A tryptophan in a short helix near the N-terminus marks the site on this target, a Fic/DOC family protein from Actinomycetes. Around it lie a phenylalanine, several acidic residues and a loop with a run of prolines. The binder is a nanobody, and both chains are numbered sequentially, without an antibody scheme. All structures and binding effects here are model predictions, so experiments might show something different.

Target sequence: MAFDTWESYFYPPPDEGTLRNLFDERDPVVLTRLEYVETARRQRELLAGQVAIPKTYDADHVRAIHRHLFQDVYAWAGEFRSVNISKGAGRGFGDVKTGEVDQLLDDVRKRVAGTDWGRLDRDTFAERAATVFAYLNQAHPFREGNGRTGKVFMEHVAERSRFTLDFGQVTPDVWNQASQLSRPDRCCCKVGWRGHERPSFISP

Starting nanobody: QLQLVESGGGLVQAGGSLRLSCTASGSYFYIGWFRQGPGKEREFVAYIGGSDGKTYYADSVKGRFTISRDNAKNTLYLQMNSLKSEDTAVYYCAARTYANPRKRVWGKGTRVTVSS

Backbone model:
């Protein structure tokens, strides 16, 4: 199945409000629940070390995380979106037509590689992690699942440091607001980012 | 805030034809027609994809109704032929937008009455 238009991601009318999925579920509320259950199971496999994903911190790393999490949910798991999507308020995520998604993910790779994570103190770690996340979030490379994929990616980045990230302290509203306000070209993207500097192994 | 304005409803004899129009004030990725007959729930009639132009029809209207559009006027048409009494309904234009794809935007409707 080709996912090359906005319409191609959705079921045909009358179910055109629901993303095509491997459950063949047409109720978008039911799909959301099924999606979370399946991706939670797949995330536990990653946390338990049952699946090895090469931690290259580039586009391929991001693809591999998404593929693992969503492989039983969407046929496009691990595939970057072919269409542009909106952040809301007239703002857009990375433009697929100009190659901006790939450029932003290359910036993510460079920033991860250019930081000596093991030597960072807590405040510098928070600043550098928030910046990497801002670039990754602006890329927003998938039709759905960017949040969960991004969280796993940032957990992999944090493994290079002496800190862990605690996303359980950040409410969905605070997380969504920070994602909408973050900008890759700013020195510090700390607005609404409160869960990334707590030494903790609790994951959402 | 997409607006949809329907026109073309009226009284027609069974076996006759009628063409409905819907003018949209903006962009959409699906647009089409639903209808609500007396005492019934609103049901899907026909849709067309905003970018790919693919058409979709309810089984009850296939072969009798044709959906089309004029992009220059941003206007959707429903050509209804071989009308039956069971086609009597208020016909609503509906669309999905890129900004809020989980909700349909509705027009106010235009009444079609098919007399025997």
């Amino acid at each position: 199945m080709a996912f090359d238009t906005w319409e191609s991601y959705f079921y045909p009318p009358p179910d055109e409000g629901t993303l095509r999925n491997l459950f063949d579920e047409r109720d978008p509320v039911v799909l959301t629940r099924l999606e979370y259950v399946e991706t939670a199971r797949r995330q536990r496999e990653l946390l338990a070390g049952q699946v090895a994903i090469p931690k290259t911190y580039d586009a391929d790393h991001v693809r591999a995380i998404h593929r693992h999490l969503f492989q039983d949910v969407y046929a496009w798991a691990g595939e970057f979106r072919s269409v542009n999507i909106s952040k809301g308020a007239g703002r857009g995520f990375g433009d697929v037509k100009t190659g901006e998604v790939d450029q932003l993910l290359d910036d993510v790779r460079k920033r991860v590689a250019g930081t000596d994570w093991g030597r960072l103190d807590r405040d510098t770690f928070a600043e550098r992690a928030a910046t990497v996340f801002a670039y990754l979030n602006q890329a927003h490379p998938f039709r759905e699942g960017n949040g969960r994929t991004g969280k796993v990616f940032m957990e992999h980045v944090a493994e290079r440091s002496r800190f862990t990230l605690d996303f359980g302290q950040v409410t969905p509203d605070v997380w969504n607001q920070a994602s909408q306000l973050s900008r890759p070209d700013r020195c510090c993207c700390k607005v609404g980012w409160r869960g990334h500097e707590r030494p903790s192994f609790i994951s959402p | 805030q997409l607006q949809l304005v329907e026109s073309g409803g009226g009284l027609v004899q069974a076996g006759g034809s009628l063409r409905l129009s819907c003018t949209a004030s903006g962009s959409y990725f699906y647009i089409g027609w639903f209808r609500q007959g007396p005492g019934k729930e609103r049901e899907f009639v026909a849709y067309i994809g905003g970018s790919d132009g693919k058409t979709y029809y309810a089984d009850s209207v296939k072969g009798r109704f044709t959906i089309s559009r004029d992009n220059a006027k941003n206007t959707l048409y429903l050509q209804m032929n071989s009308l039956k009494s069971e086609d009597t309904a208020v016909y609503y234009c509906a669309a999905r937008t890129y900004a809020n794809p989980r909700k349909r935007v509705w027009g106010k409707g235009t009444r079609v009455t098919v007399s025997s």

At the start, the binder's Phe29, Tyr98 and Pro101 gather around the target's Trp6, while binder residues 50 to 52 hydrogen bond to its Glu7. The target's Pro12 to Pro14 stretch lies against the binder's Tyr30, Phe44, Tyr47 and Tyr56, and its Glu16 pairs with the binder's Arg96 and Arg104. Each variant is built on, and compared with, the best design so far, which I call the baseline.

The first variant is Gly49Asn, at the approach to CDR2, where the glycine only grazes the target's Glu7. Introduce it and what you get is a steep decline in predicted binding. The model finds no convincing placement for the nanobody. The glycine's meagre contact doesn't explain that, though there may simply be no room for a side chain.

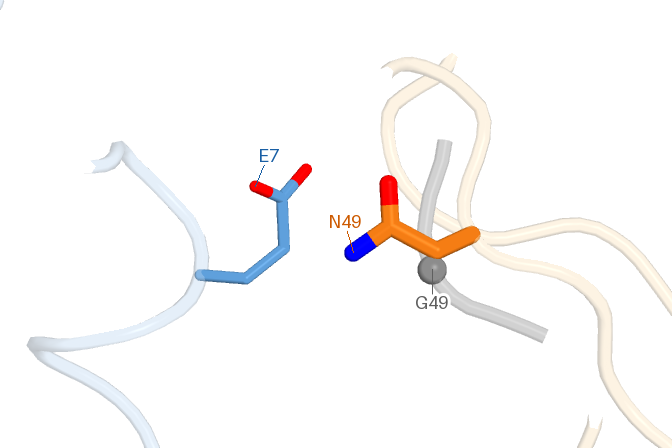
Gly49Asn beside target Glu7, with the old residue in gray, the new side chain in orange and the target in blue. Here and below, any dashes link polar atoms that lie close in one sampled model; the discussion ignores those that don't recur across predictions.

Phe29Met swaps a CDR1 ring that rests on the target's Trp6 and Phe10 for a flexible thioether. Due to this replacement, the modelled interaction is badly undermined. No reliable pose emerges. Methionine is hydrophobic too, so the target's aromatic pair probably needs the shape of a flat ring as well.

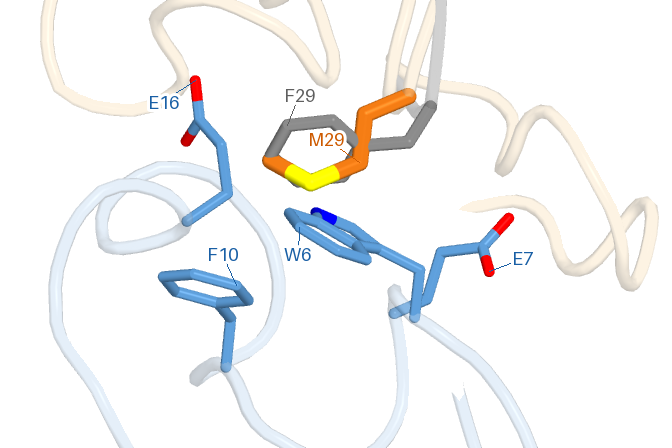
Phe29Met laid onto the earlier design's pose, with target Trp6, Glu7, Phe10 and Glu16.

Next door, Tyr30Ile replaces a ring that spans the target's Glu7, Pro13 and Glu16. The flag on this one is a predicted affinity loss. The pose is too uncertain to read contacts from, but a short, branched side chain presumably cannot cover the same ground.

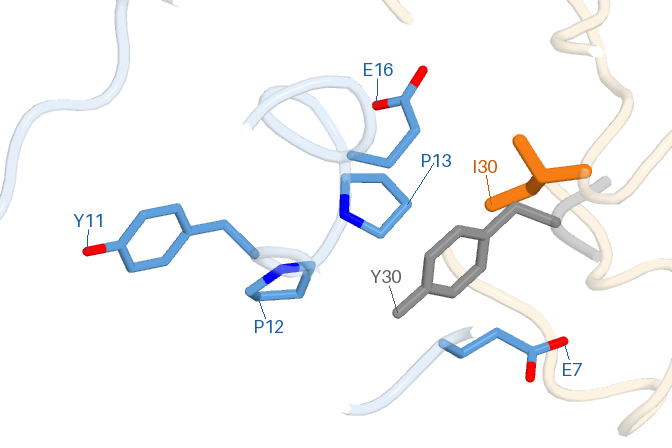
Tyr30Ile with target Glu7, Tyr11, Pro12, Pro13 and Glu16.

Tyr47Met + Asp52Phe alters the framework and CDR2 together. Tyr47 lies against the target's Pro13 and Glu16 and hydrogen bonds to the latter. Asp52 touches the target's Glu7 and bonds to it through its own backbone, bringing two negative charges close. Introduce the pair and you get an improvement in predicted binding, so it becomes the baseline.

Met47 keeps the packing without the hydrogen bond, and Phe52 finds no lasting partner. The binder's Phe29 also loses touch with target Phe10, and its Gly50 loses a backbone bond to Glu7. Relief of charge repulsion could outweigh those losses, but neither replacement is tested alone.

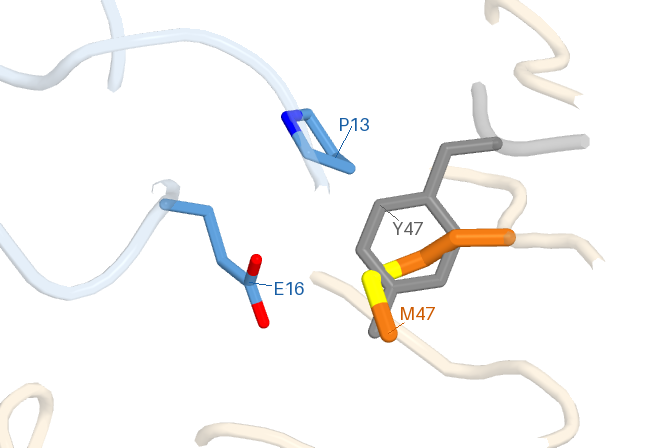
Tyr47Met with target Pro13 and Glu16.

Met47Phe + Arg102Leu puts a ring where methionine meets the target's Pro13 and Glu16, and removes a CDR3 arginine that forms a salt bridge with the target's Glu144. Due to these replacements, the computed interaction is severely weakened. The model cannot settle on a complex. A poorly fitting ring, the missing salt bridge or both could be responsible.

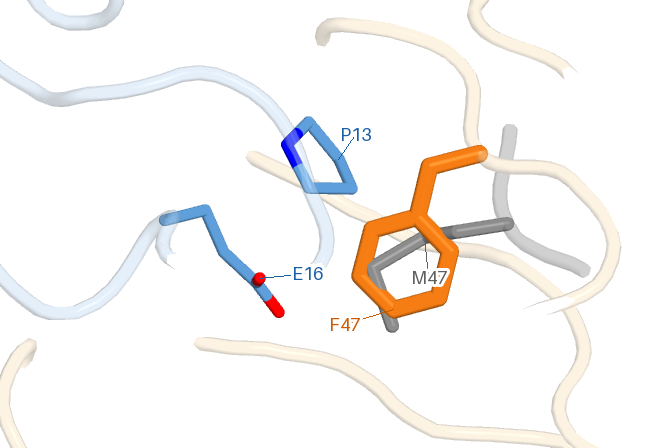
Met47Phe with target Pro13 and Glu16.

Gly50Asn adds a side chain to a CDR2 glycine that now only brushes the target's Glu7. The flag here is a predicted affinity gain, and Asn50 joins Met47 and Phe52 in the baseline. Its backbone restores the hydrogen bond to Glu7. Meanwhile the binder's Phe29 gains contact with target Glu7 and Phe10, and Phe52 with target Thr5. Since the bond comes from the main chain, asparagine may act by steadying the loop.

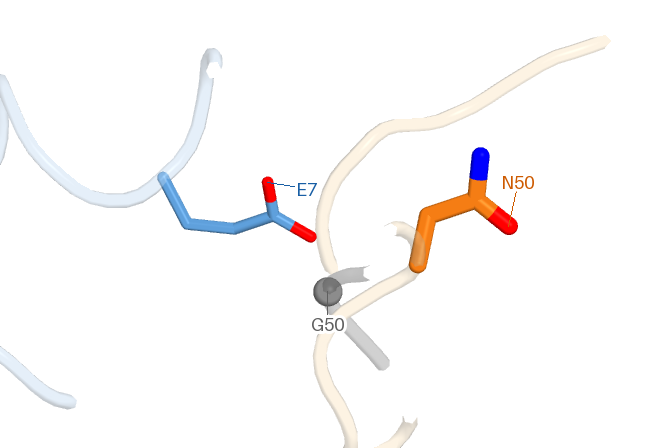
Gly50Asn beside target Glu7.

Ser51Val + Tyr56Val changes two residues in the CDR2 region. Ser51 touches the target's Thr5 and holds its Glu7 through both backbone and hydroxyl, while Tyr56 covers the target's Pro12 and Pro13. Introduce both valines and predicted binding falls sharply. No dependable pose remains. The variant gives up a hydroxyl and a ring against proline at once, and either loss might be the cause.

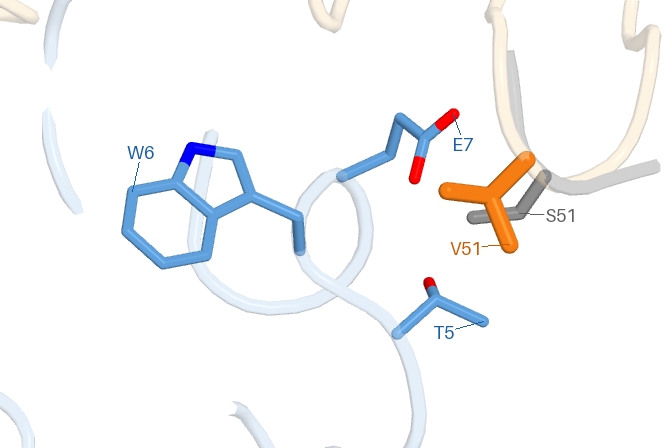
Ser51Val laid onto the earlier design's pose, with target Thr5, Trp6 and Glu7.

Asn50Lys + Pro101Leu replaces the asparagine whose backbone bonds to target Glu7, along with the CDR3 proline that sits against target Trp6 and Phe10. Due to the pair, the modelled interaction is heavily undermined. The nanobody has no clear placement. Lysine near a glutamate looks attractive on paper, but its effect cannot be separated from that of losing a rigid proline.

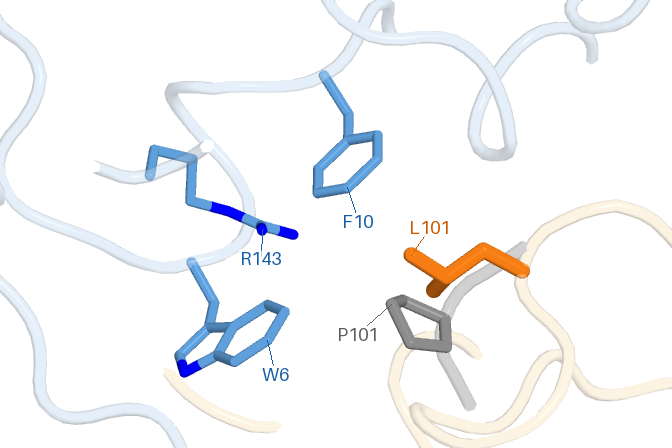
Pro101Leu with target Trp6, Phe10 and Arg143.

Tyr30His puts a smaller, more polar ring where tyrosine contacts the target's Glu7, Pro13 and Glu16. It is flagged for a large predicted affinity loss, with no trustworthy pose to inspect. Taken with the isoleucine result, this suggests that the position needs tyrosine's size and reach, and that aromatic character alone is insufficient.

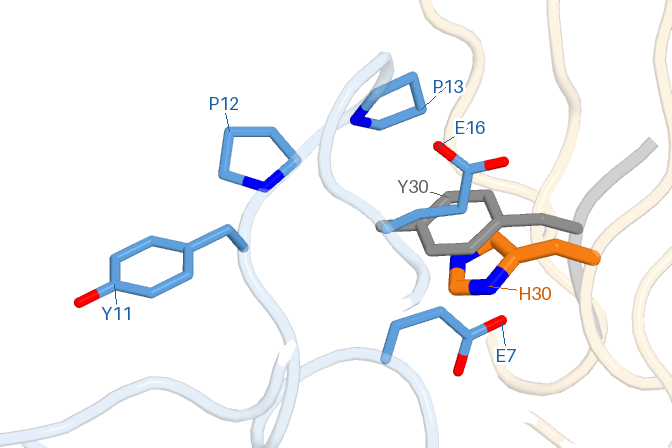
Tyr30His with target Glu7, Tyr11, Pro12, Pro13 and Glu16.

Pro101Met places a long, flexible side chain where proline meets the target's Trp6 and Phe10. Introduce it and what you get is a major decline in computed binding. Methionine still touches both rings, although the binder's Ser51 slips off target Thr5. So small a change in contacts hardly explains the drop. My inference is that proline's constrained backbone helps shape CDR3.

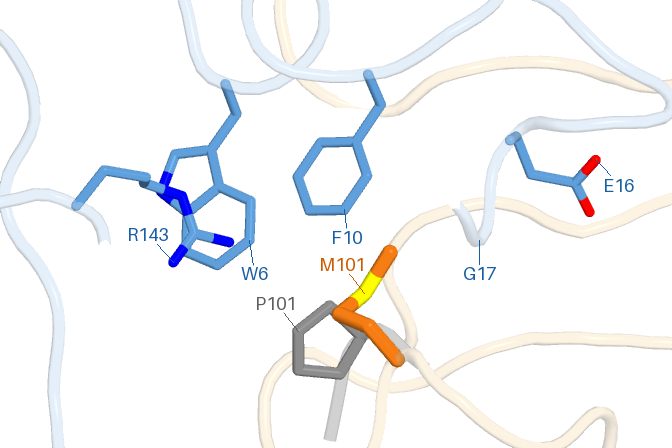
Pro101Met with target Trp6, Phe10, Glu16, Gly17 and Arg143.

Phe29Leu + Asn50Gly removes the ring that now touches target Trp6, Glu7 and Phe10, and reverts the asparagine whose backbone bonds to Glu7. Due to these changes, the predicted interaction is greatly weakened. Leu29 reaches only Trp6, Gly50 scarcely meets Glu7, and the binder's Ser51 again leaves target Thr5. Earlier single replacements at both positions suggest that each contributes, in unknown shares.

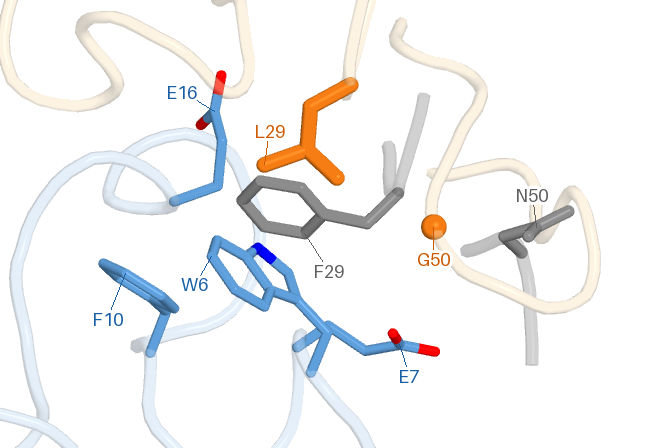
Phe29Leu + Asn50Gly with target Trp6, Glu7, Phe10 and Glu16.

Pro101Leu now comes alone, replacing the proline against the target's Trp6 and Phe10. The flag is a large loss of predicted affinity. Like methionine, leucine keeps both aromatic contacts while the binder's Ser51 loses target Thr5, which again points to a role for proline's backbone. This replacement could also account for the earlier Asn50Lys + Pro101Leu result, leaving the lysine's effect unknown.

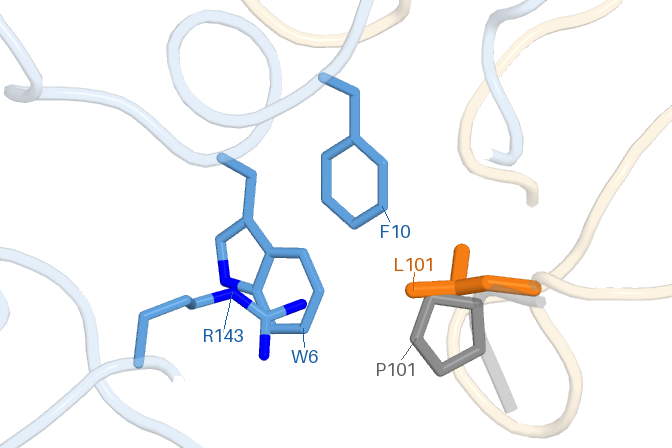
Pro101Leu beside target Trp6, Phe10 and Arg143.

Phe52Glu puts an acid in CDR2 where phenylalanine leans on the target's Thr5. Introduce it and you get better predicted binding, so the baseline now carries Met47, Asn50 and Glu52. The glutamate hydrogen bonds to Thr5, packs against both Thr5 and target Glu7, and recovers the backbone bond to Glu7.

It also sits near the negative charges of the target's Asp4 and Glu7, so charge alone would have misled you. Being one carbon longer than the original aspartate may let it reach Thr5 and repay the repulsion.

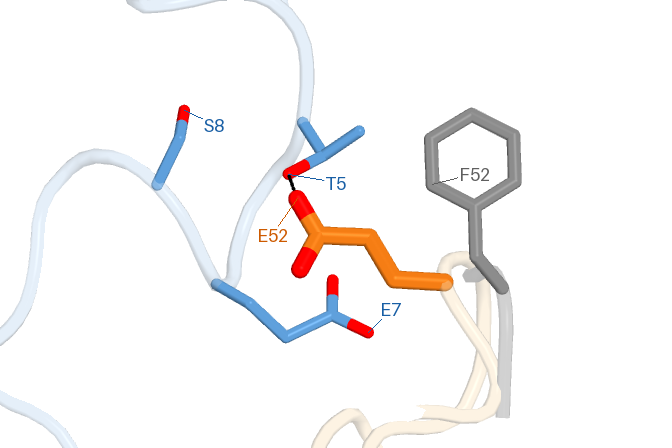
Phe52Glu with target Thr5, Glu7 and Ser8.

Phe29Arg brings a positive charge to this acidic site, in place of the ring on the target's Trp6 and Phe10. Due to the arginine, the modelled interaction is strongly undermined. No credible complex emerges. The immediate partners here are aromatic, and burying a charge against them probably costs more than the nearby acids return.

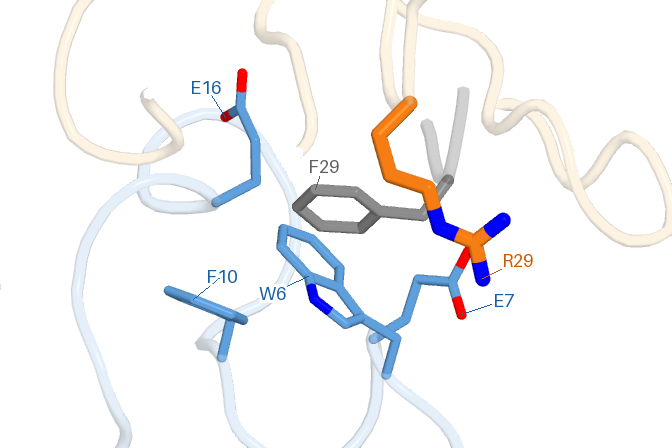
Phe29Arg with target Trp6, Glu7, Phe10 and Glu16.

Tyr98Ala trims a CDR3 tyrosine lying against the target's Trp6 down to a methyl group. This one is flagged for a severe drop in predicted affinity. The model no longer places the nanobody with any certainty, plausibly because one wall of the pocket around Trp6 is gone.

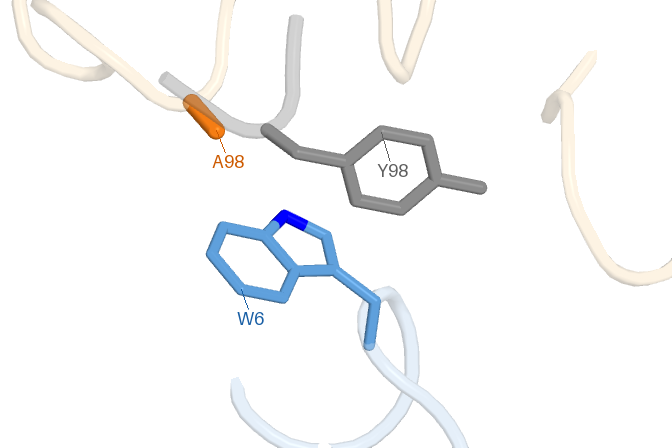
Tyr98Ala beside target Trp6.

Ser51Lys puts a long, positive side chain on a residue whose backbone bonds to the target's Glu7. Introduce it and the result is a deep decline in predicted binding. The lysine makes only glancing contact with Glu7, and the binder's Glu52 loses its own packing and backbone bond there. The two glutamates no longer sit close, but that evidently does not compensate. The added bulk probably pushes the loop away.

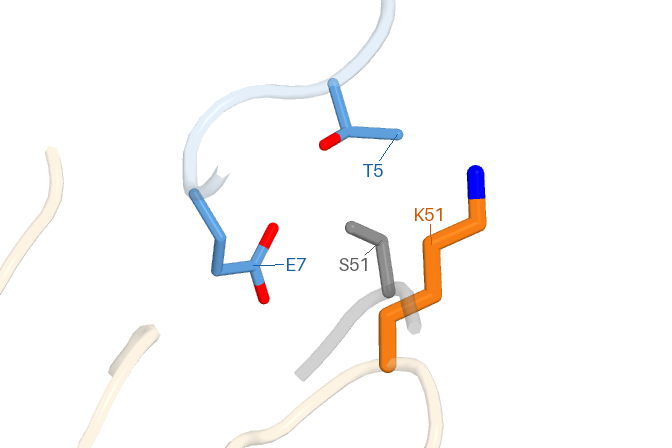
Ser51Lys with target Thr5 and Glu7.

Gly49Tyr installs a large ring at the glycine that just skims the target's Glu7. Due to this replacement, the computed interaction is badly weakened, and no well-defined pose is found. As with asparagine, the likeliest reading is that the position lacks space or needs a backbone shape that glycine adopts most easily.

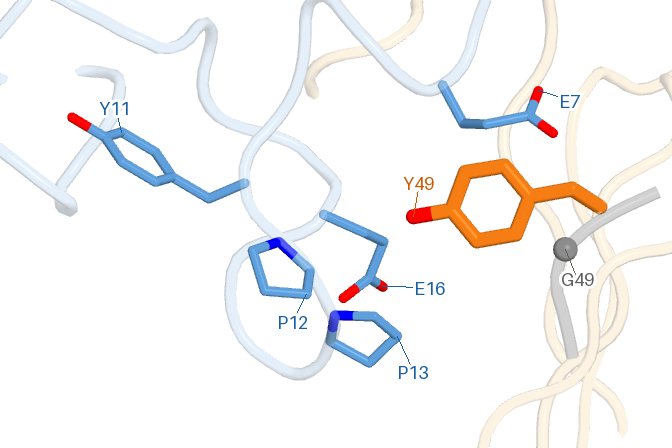
Gly49Tyr with target Glu7, Tyr11, Pro12, Pro13 and Glu16.

The best design overall is the starting nanobody with Tyr47Met + Gly50Asn + Asp52Glu. Its predicted binding is far better than that of the start, and its interface is modelled with confidence.

Final sequence: QLQLVESGGGLVQAGGSLRLSCTASGSYFYIGWFRQGPGKEREFVAMIGNSEGKTYYADSVKGRFTISRDNAKNTLYLQMNSLKSEDTAVYYCAARTYANPRKRVWGKGTRVTVSS

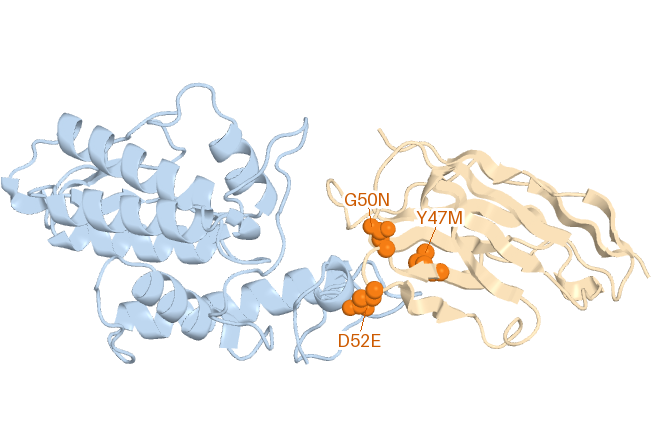
The whole final complex, with the target in pale blue, the binder in pale orange and the side chains of Met47, Asn50 and Glu52 as orange spheres.

What the predictions favor, first, is a shaped, largely aromatic pocket for the target's Trp6, made of the binder's Phe29, Tyr98 and Pro101, with Phe29 also reaching target Phe10. Avoid flexible or charged substitutes at 29, truncation at 98, and trading the proline for an ordinary hydrophobic residue.

Around the target's Glu7, they favor a CDR2 loop that offers backbone hydrogen bonds from positions 50 to 52. That means glycine at 49, asparagine at 50, a small serine at 51, and a glutamate at 52 that also bonds to target Thr5. Avoid bulk at 49 and 51, and don't add positive charge merely because the site is acidic.

Along the target's prolines and Glu16, the favored design keeps a full-sized tyrosine at binder position 30. Met47 and Tyr56 belong to the same surface, although the evidence for them comes only from paired replacements. The binder's Phe44 against the prolines, and the salt bridges from Arg96 and Arg104 to Glu16, are never varied, so the case for keeping them rests on their modelled contacts.